Designing a minibinder for RNA polymerase subunit sigma-24

How can a small protein cover a patch of nonpolar side chains while accommodating the charged groups around it? That is the problem posed by this largely helical site on RNA polymerase subunit sigma-24 from Eubacteriales. The structures and binding effects described here are all computed predictions, not measurements.

Target sequence: MEPERAAACYRAYLDGDDAAFSVIVEDYRDPVTFFIQRYVHDIHAAEDLAMEVFMDLVIHRHRYNFKHSLRTYLFVLARSKALDHLRRMRRQAGYETDSDQMPDQADLFDLEAHVIRNEELRRLHEALIQLPQDQQIAVHLVYFESYSYEETAKIMKKTRKQVDNLLYRAKNTLRMMIGEDGVPAK

Starting binder, 67 residues: MKLLAIFFILFAQFKRLSSEEALSRMRKKLPPEFKKDFDEAVKFVEENIDSSSSEIYKKFLKKYRKK

Predicted starting complex, target first:
């Protein structure tokens, strides 16, 4: 949904149009869920957290101030919910083993590999999952969600310079793993 | 705006009901006046979990139409 249409839809929702809320959830449910899954690696937990993001639009409907796109606002909330979940999971579980008990990334990788027909694209996805998480998130936002560096910094609660550094390091690591021709030119 | 309809739209759009933990967290954040409508929407979706989203929506309208 285009940013101007999303803003108009949210104003209609605030004016009592329940169908406008349905359109917002229908359009943003999957992008928000997929973004959360980059943090939590469990599709069911990601779906629960995505529902909590949209619940915030019900409880705190007037907090959105239209300074940024509704999509950016939802992704800011989504990141916050995901990080809260990760902190909660660390407190509850004690530690199983530090490195080996993260949610299985194979499910996310298998889905993306299922649609990838090009060996170069498949190798890119395999390299991406090996990056540190903040680098994976920055790559996801800029290249998969088409956010500017400035909006990416907003969502990640980082400076523009920090995002520049994350993407610079991510691109260098990807070049090392899959060669220059496999890395996006941006 | 009807809160029950809004909660129903939210729960019906997701193909499964949230975990008990997630529902509890959401409920704790609700102002007291929202809790009855939230609980009613959850109960309605739970009672119709095997139905399609369109069937659940039709049943919702039939049960909760304007008085």
């Amino acid at each position: 949904m285009e940013p101007e249409r999303a803003a108009a839809c949210y104003r209609a929702y605030l004016d009592g149009d329940d169908a406008a809320f349905s359109v917002i959830v229908e359009d943003y449910r999957d992008p928000v869920t997929f973004f959360i899954q980059r943090y939590v690696h469990d599709i069911h937990a990601a779906e629960d957290l995505a529902m909590e993001v949209f619940m915030d639009l019900v409880i705190h409907r007037h907090r959105y101030n239209f300074k940024h796109s509704l999509r950016t606002y939802l992704f800011v909330l989504a990141r916050s919910k995901a990080l809260d979940h990760l902190r909660r999971m660390r407190r509850q579980a004690g530690y199983e083993t530090d490195s080996d008990q993260m949610p299985d990334q194979a499910d996310l990788f298998d889905l993306e590999a299922h649609v990838i027909r090009n060996e170069e694209l498949r190798r890119l996805h395999e390299a991406l999952i090996q990056l540190p998480q903040d680098q994976q998130i920055a790559v996801h936002l800029v290249y998969f969600e088409s956010y500017s560096y400035e909006e990416t910094a907003k969502i990640m609660k980082k400076t523009r310079k920090q995002v520049d550094n994350l993407l610079y390091r991510a691109k260098n690591t990807l070049r090392m793993m899959i060669g220059e021709d496999g890395v996006p030119a941006k | 705006m009807k809160l029950l309809a809004i909660f129903f739209i939210l729960f019906a759009q997701f193909k499964r009901l949230s975990s008990e933990e997630a529902l509890s967290r959401m409920r704790k954040k609700l102002p007291p006046e929202f809790k009855k409508d939230f609980d009613e929407a959850v109960k309605f979706v739970e009672e119709n979990i095997d139905s399609s989203s369109s069937e659940i929506y039709k049943k919702f309208l039939k049960k909760y139409r304007k008085k």

Each design mutates the best binder so far, called the parent, and replaces it only by ranking higher.

Q: Binder loop residue R16 forms salt bridges with target E47 and D48, and touches and hydrogen-bonds to target H44. What does R16→K do?

A: The mutation is predicted to be harmless but brings no gain, so R16 stays. Lysine keeps a hydrogen bond to H44 and loses the salt bridges, which suggests that this parent can manage without them.

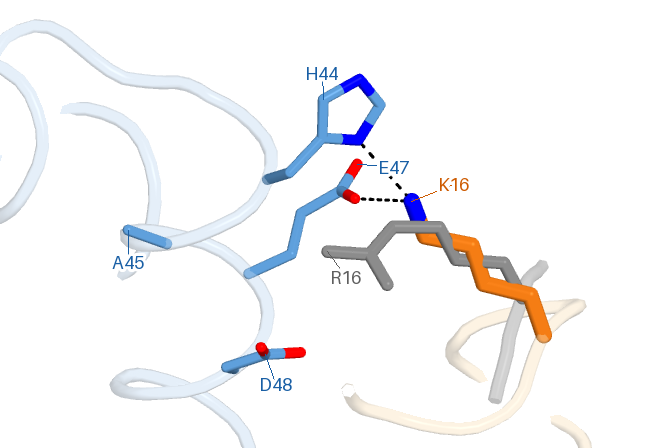
R16→K near target H44, A45, E47 and D48, with the old side chain gray, the new one orange and target residues blue. Here and below, any dashes link polar atoms that lie close in one sampled model; some don't hold up in repeat predictions, and the text doesn't count them.

Q: In binder helix 1, L10 rests against target M51, F54 and M55, and F14 against target R29, A50, M51 and F54. In helix 2, M26 meets target M51, E52 and M55, while K29 lies near target K81. How does L10→I + F14→I + M26→A + K29→M fare?

A: It ranks lower. I10 trades target M51 for F21, I14 adds target V25, A26 reaches only M55, and M29 touches E52. Smaller side chains at 14 and 26 may fill the interface less well, though no single mutation can be blamed.

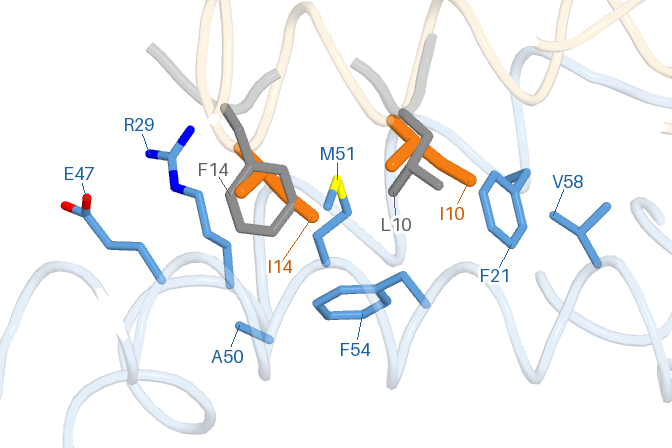
F14→I and L10→I among target F21, R29, E47, A50, M51, F54 and V58.

Q: Y57, in binder helix 4, makes no lasting contact with the target. What follows from Y57→T?

A: This design outperforms the parent in silico and takes its place. Threonine makes no lasting contact either, so the interface does not explain the gain.

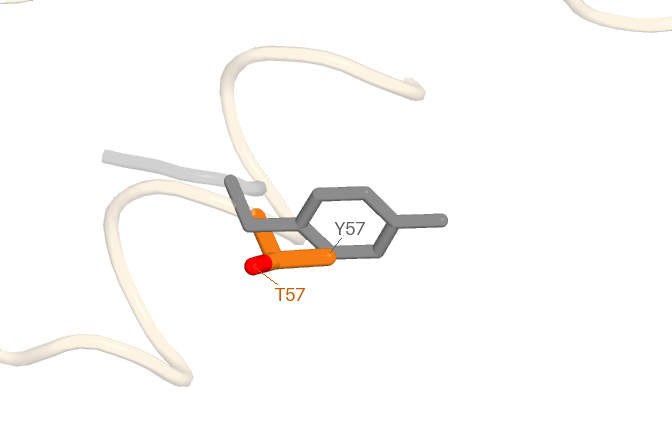
Y57→T, with no target residue close enough to draw.

Q: K59, also in binder helix 4, has no regular partner on the target. What about K59→E?

A: The charge reversal is predicted to diminish binding. E59 finds no partner, and binder Q13 loses a hydrogen bond to the backbone of target E26. Any link between these changes is presumably indirect.

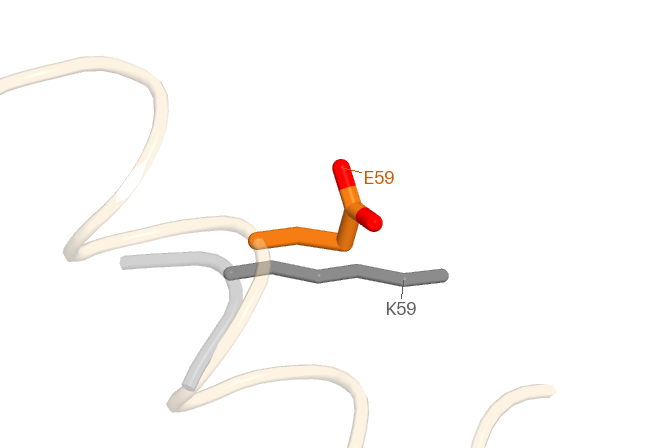
K59→E, with no target residue in drawing range.

Q: In binder helix 1, L3 grazes target V58 and R61, while Q13 hydrogen-bonds to target S22 and the E26 backbone and lies against V25 and E26. Binder loop residue S18 hydrogen-bonds to target D48, and M26 meets target M51, E52 and M55. What comes of L3→M + Q13→E + S18→G + M26→I?

A: By the model, this design is more likely to bind, and all four mutations join T57 in the new parent. M3 and I26 keep their predecessors' partners, while G18 only brushes D48. E13 retains a hydrogen bond to S22, loses those to the target backbone, and bonds through its own backbone to target R29, though it sits near the like charge of E26. Binder L10 and F14 now reach target V25, as a few other contacts come and go. Better seating of helix 1 may be the reason, but no mutation can be credited alone.

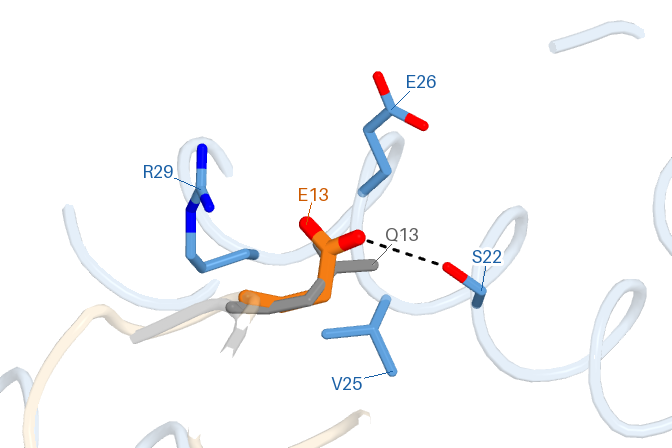
Q13→E beside target S22, V25, E26 and R29.

Q: In binder helix 1, M3 grazes target V58 and R61, and F11 touches target M51. In the loops, R16 pairs with target E47 and D48, and S52 has no regular target partner. How does M3→K + F11→Y + R16→K + S52→P compare?

A: It ranks far lower. K3 brushes only R61, Y11 still touches M51, and neither K16 nor P52 holds a contact. Binder L10, E13 and F14 also lose some of their contacts. Since R16→K alone makes little difference in the starting binder, the other mutations or the changed context probably matter.

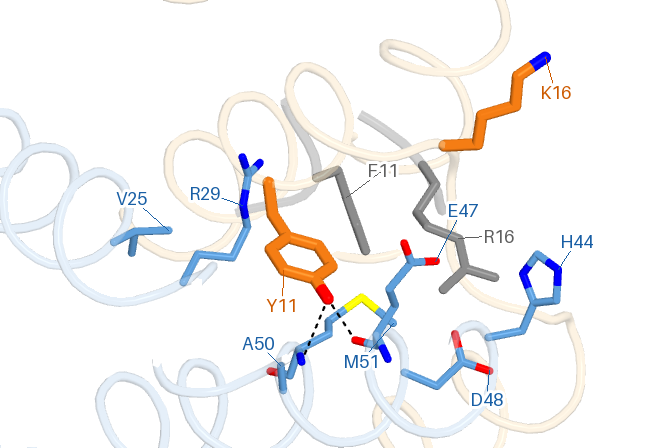
R16→K and F11→Y with target V25, R29, H44, E47, D48, A50 and M51.

Q: F7, in binder helix 1, leans on target M55. What is the effect of F7→Y?

A: The added hydroxyl is predicted to be very harmful. The ring leaves M55 for target Y13, F21 and V58, and binder E13 loses its hydrogen bond to target S22. Burying a hydroxyl without a partner is costly, which may drive the rearrangement.

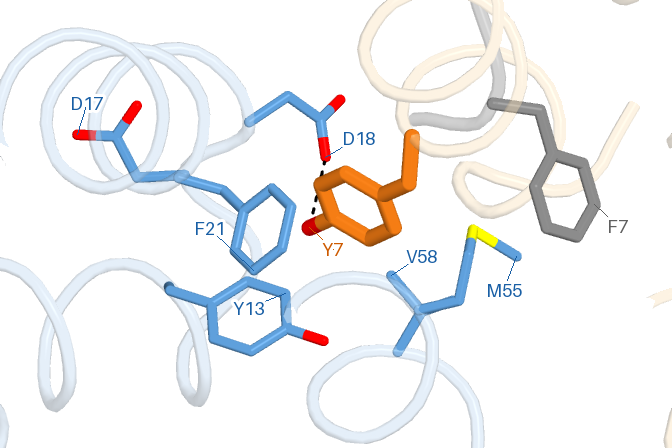
F7→Y with target Y13, D17, D18, F21, M55 and V58.

Q: Along binder helix 1, I6 touches target D18, F21 and V58, F7 touches target M55, and L10 touches target V25, M51, F54 and M55. F34, in helix 3, skims target V58. What happens with I6→L + F7→Y + L10→N + F34→I?

A: The design underperforms badly in silico, and its placement on the target is too uncertain to assign contacts. F7→Y could account for the drop by itself, although polar asparagine in the nonpolar surroundings of position 10 may contribute.

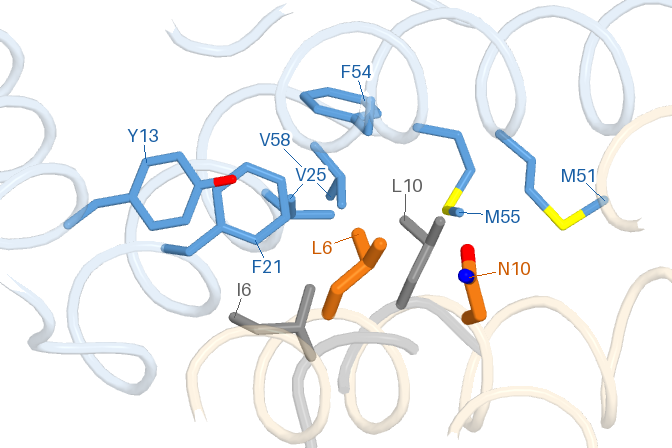
L10→N and I6→L with target Y13, F21, V25, M51, F54, M55 and V58.

Q: Binder L10 sits among target V25, M51, F54 and M55. How does L10→F turn out?

A: Binding is predicted to diminish. The ring exchanges V25 for target F21, and the packing of binder E13 shifts from target E26 toward S22. The larger side chain may nudge the helix, suggesting that shape matters here as well as nonpolar character.

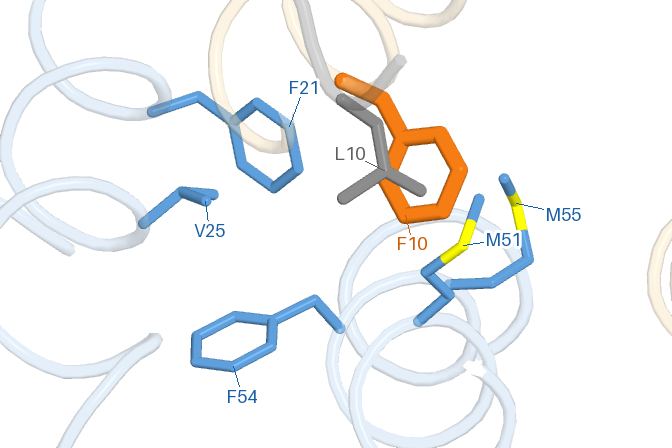
L10→F among target F21, V25, M51, F54 and M55.

Q: M1, at the binder's amino terminus, has no persistent target contact. Does M1→P change anything?

A: The design ranks about level with the parent, which is kept. Proline does not engage the target either, consistent with a position outside the interface.

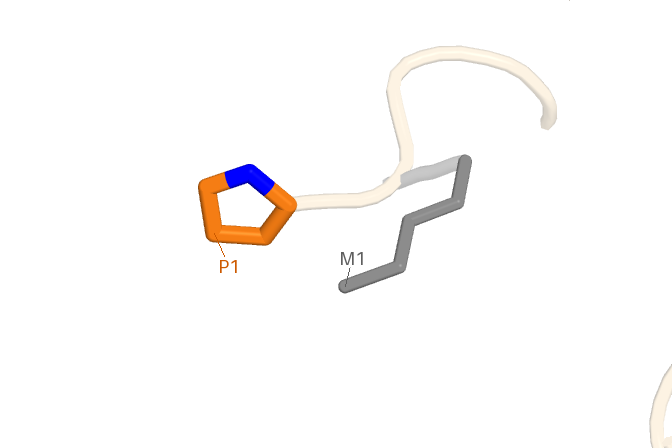
M1→P, with the old binder laid onto the new pose and no target residue near enough to draw.

Q: Binder F14 lies against target V25, R29, A50, M51 and F54. What does F14→E do?

A: It leaves the design far less likely to bind, by the model. Glutamate loses the ring's packing and sits near the negative charge of target E47, while binder E13 loses contact with target S22 and E26. Lost nonpolar burial and charge repulsion probably both contribute.

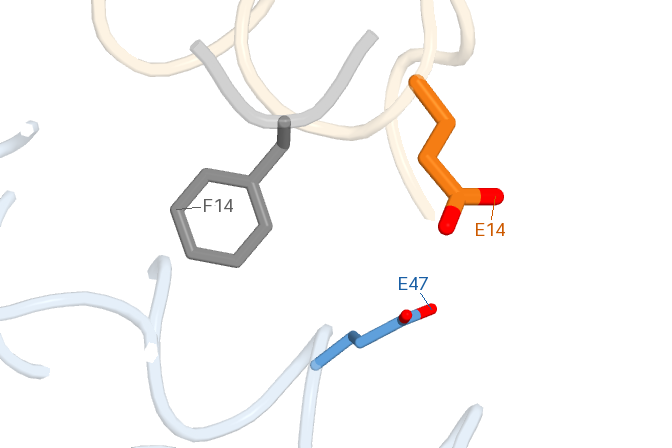
F14→E near target E47, with the old binder laid onto the new pose.

Q: K66, in the binder's tail, makes no sustained contact with the target. How does K66→R rank?

A: It ranks about the same and is not adopted. Arginine preserves the charge and likewise has no target partner, so there is probably little for the interface to register.

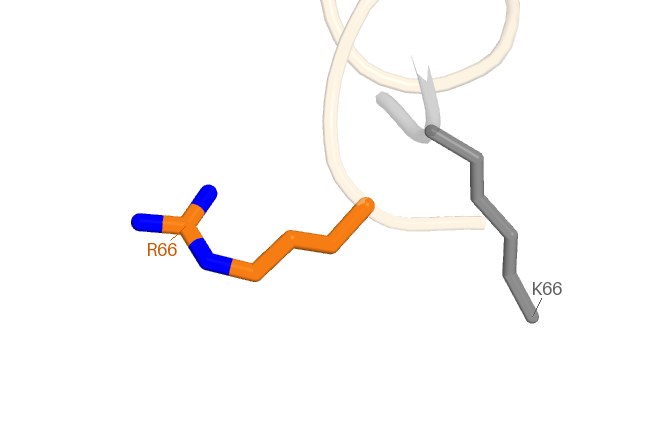
K66→R, with no target residue close enough to show.

Q: Binder E13 contacts target S22, V25, E26 and R29, and F14 covers the patch around target M51 and F54. Binder R16 pairs with target E47 and D48, and A22, in helix 2, rests on D48. What results from E13→I + F14→M + R16→M + A22→D?

A: The combination is predicted to diminish binding sharply, and no reliable arrangement of the complex emerges. Removing a positive charge and adding a negative one near D48 may be unfavorable, as may losing the aromatic ring, but these effects cannot be separated.

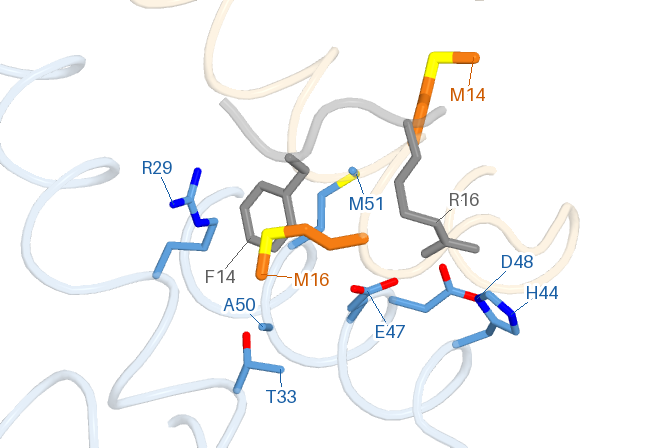
R16→M and F14→M, with the variant laid onto the parent's pose, beside target R29, T33, H44, E47, D48, A50 and M51.

Q: I26, in binder helix 2, sits against target M51, E52 and M55. What about I26→L?

A: The swap is predicted to be harmless, and the parent stays. Leucine has the same partners, so either shape appears to fit. Binder K29 gains a salt bridge to E52 and binder F38 reaches M55, while L10 loses target V25.

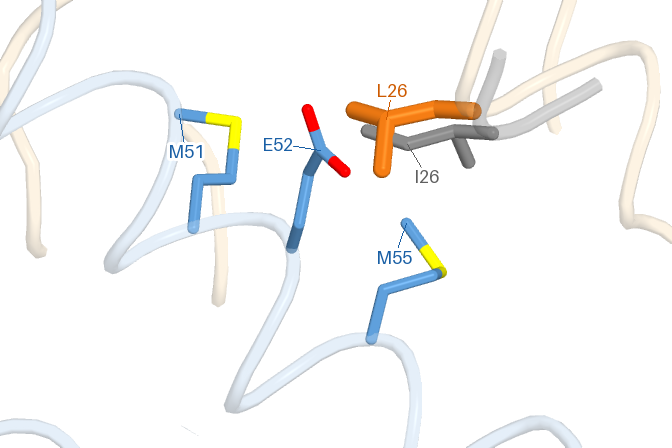
I26→L against target M51, E52 and M55.

Q: K29, in binder helix 2, touches target I59 and lies near the like charge of target K81. How does K29→E perform?

A: It performs about as well as the parent in silico and is not carried forward. Glutamate only skims I59 and K81, so any relief from repulsion may be offset by lost packing.

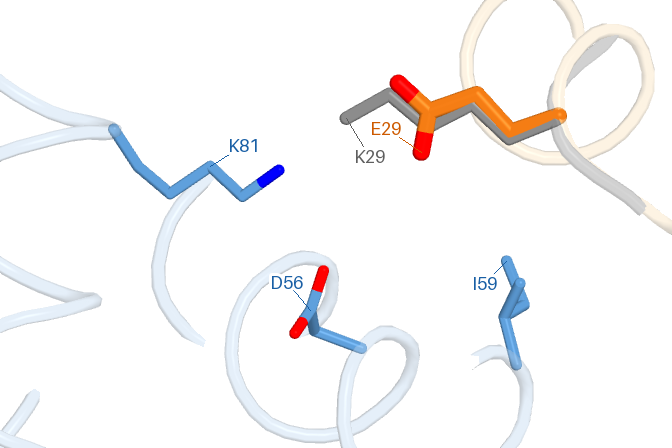
K29→E near target D56, I59 and K81.

The best design carries L3→M + Q13→E + S18→G + M26→I + Y57→T. It ranks far higher than the starting binder, and its interface is predicted with confidence.

Final sequence: MKMLAIFFILFAEFKRLGSEEALSRIRKKLPPEFKKDFDEAVKFVEENIDSSSSEITKKFLKKYRKK

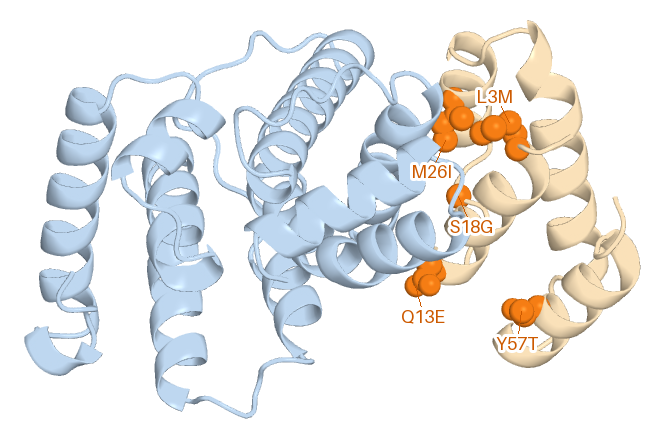
The final complex, with the target pale blue, the binder pale orange and side chains that differ from the start as orange spheres.

The predictions favor a binder that lays the nonpolar face of helix 1, made of I6, F7, I9, L10, F11 and F14, across target F21, V25, M51, F54, M55 and V58. Single mutations support phenylalanine over tyrosine at 7, leucine over phenylalanine at 10, and phenylalanine over glutamate at 14. Isoleucine or leucine at binder position 26 extends the cover over target M51 and M55.

At the polar rim, the favored design sets binder E13 against target S22 and R29, binder R16 against target E47 and D48, binder S19 against target D48, and binder R25 against target E52. Binder position 29 tolerates either charge. Away from the interface, threonine is favored over tyrosine at 57 and lysine over glutamate at 59, for reasons the contacts leave open. Above all, the predictions argue against adding a hydroxyl at 7, extra bulk at 10 or a negative charge at 14.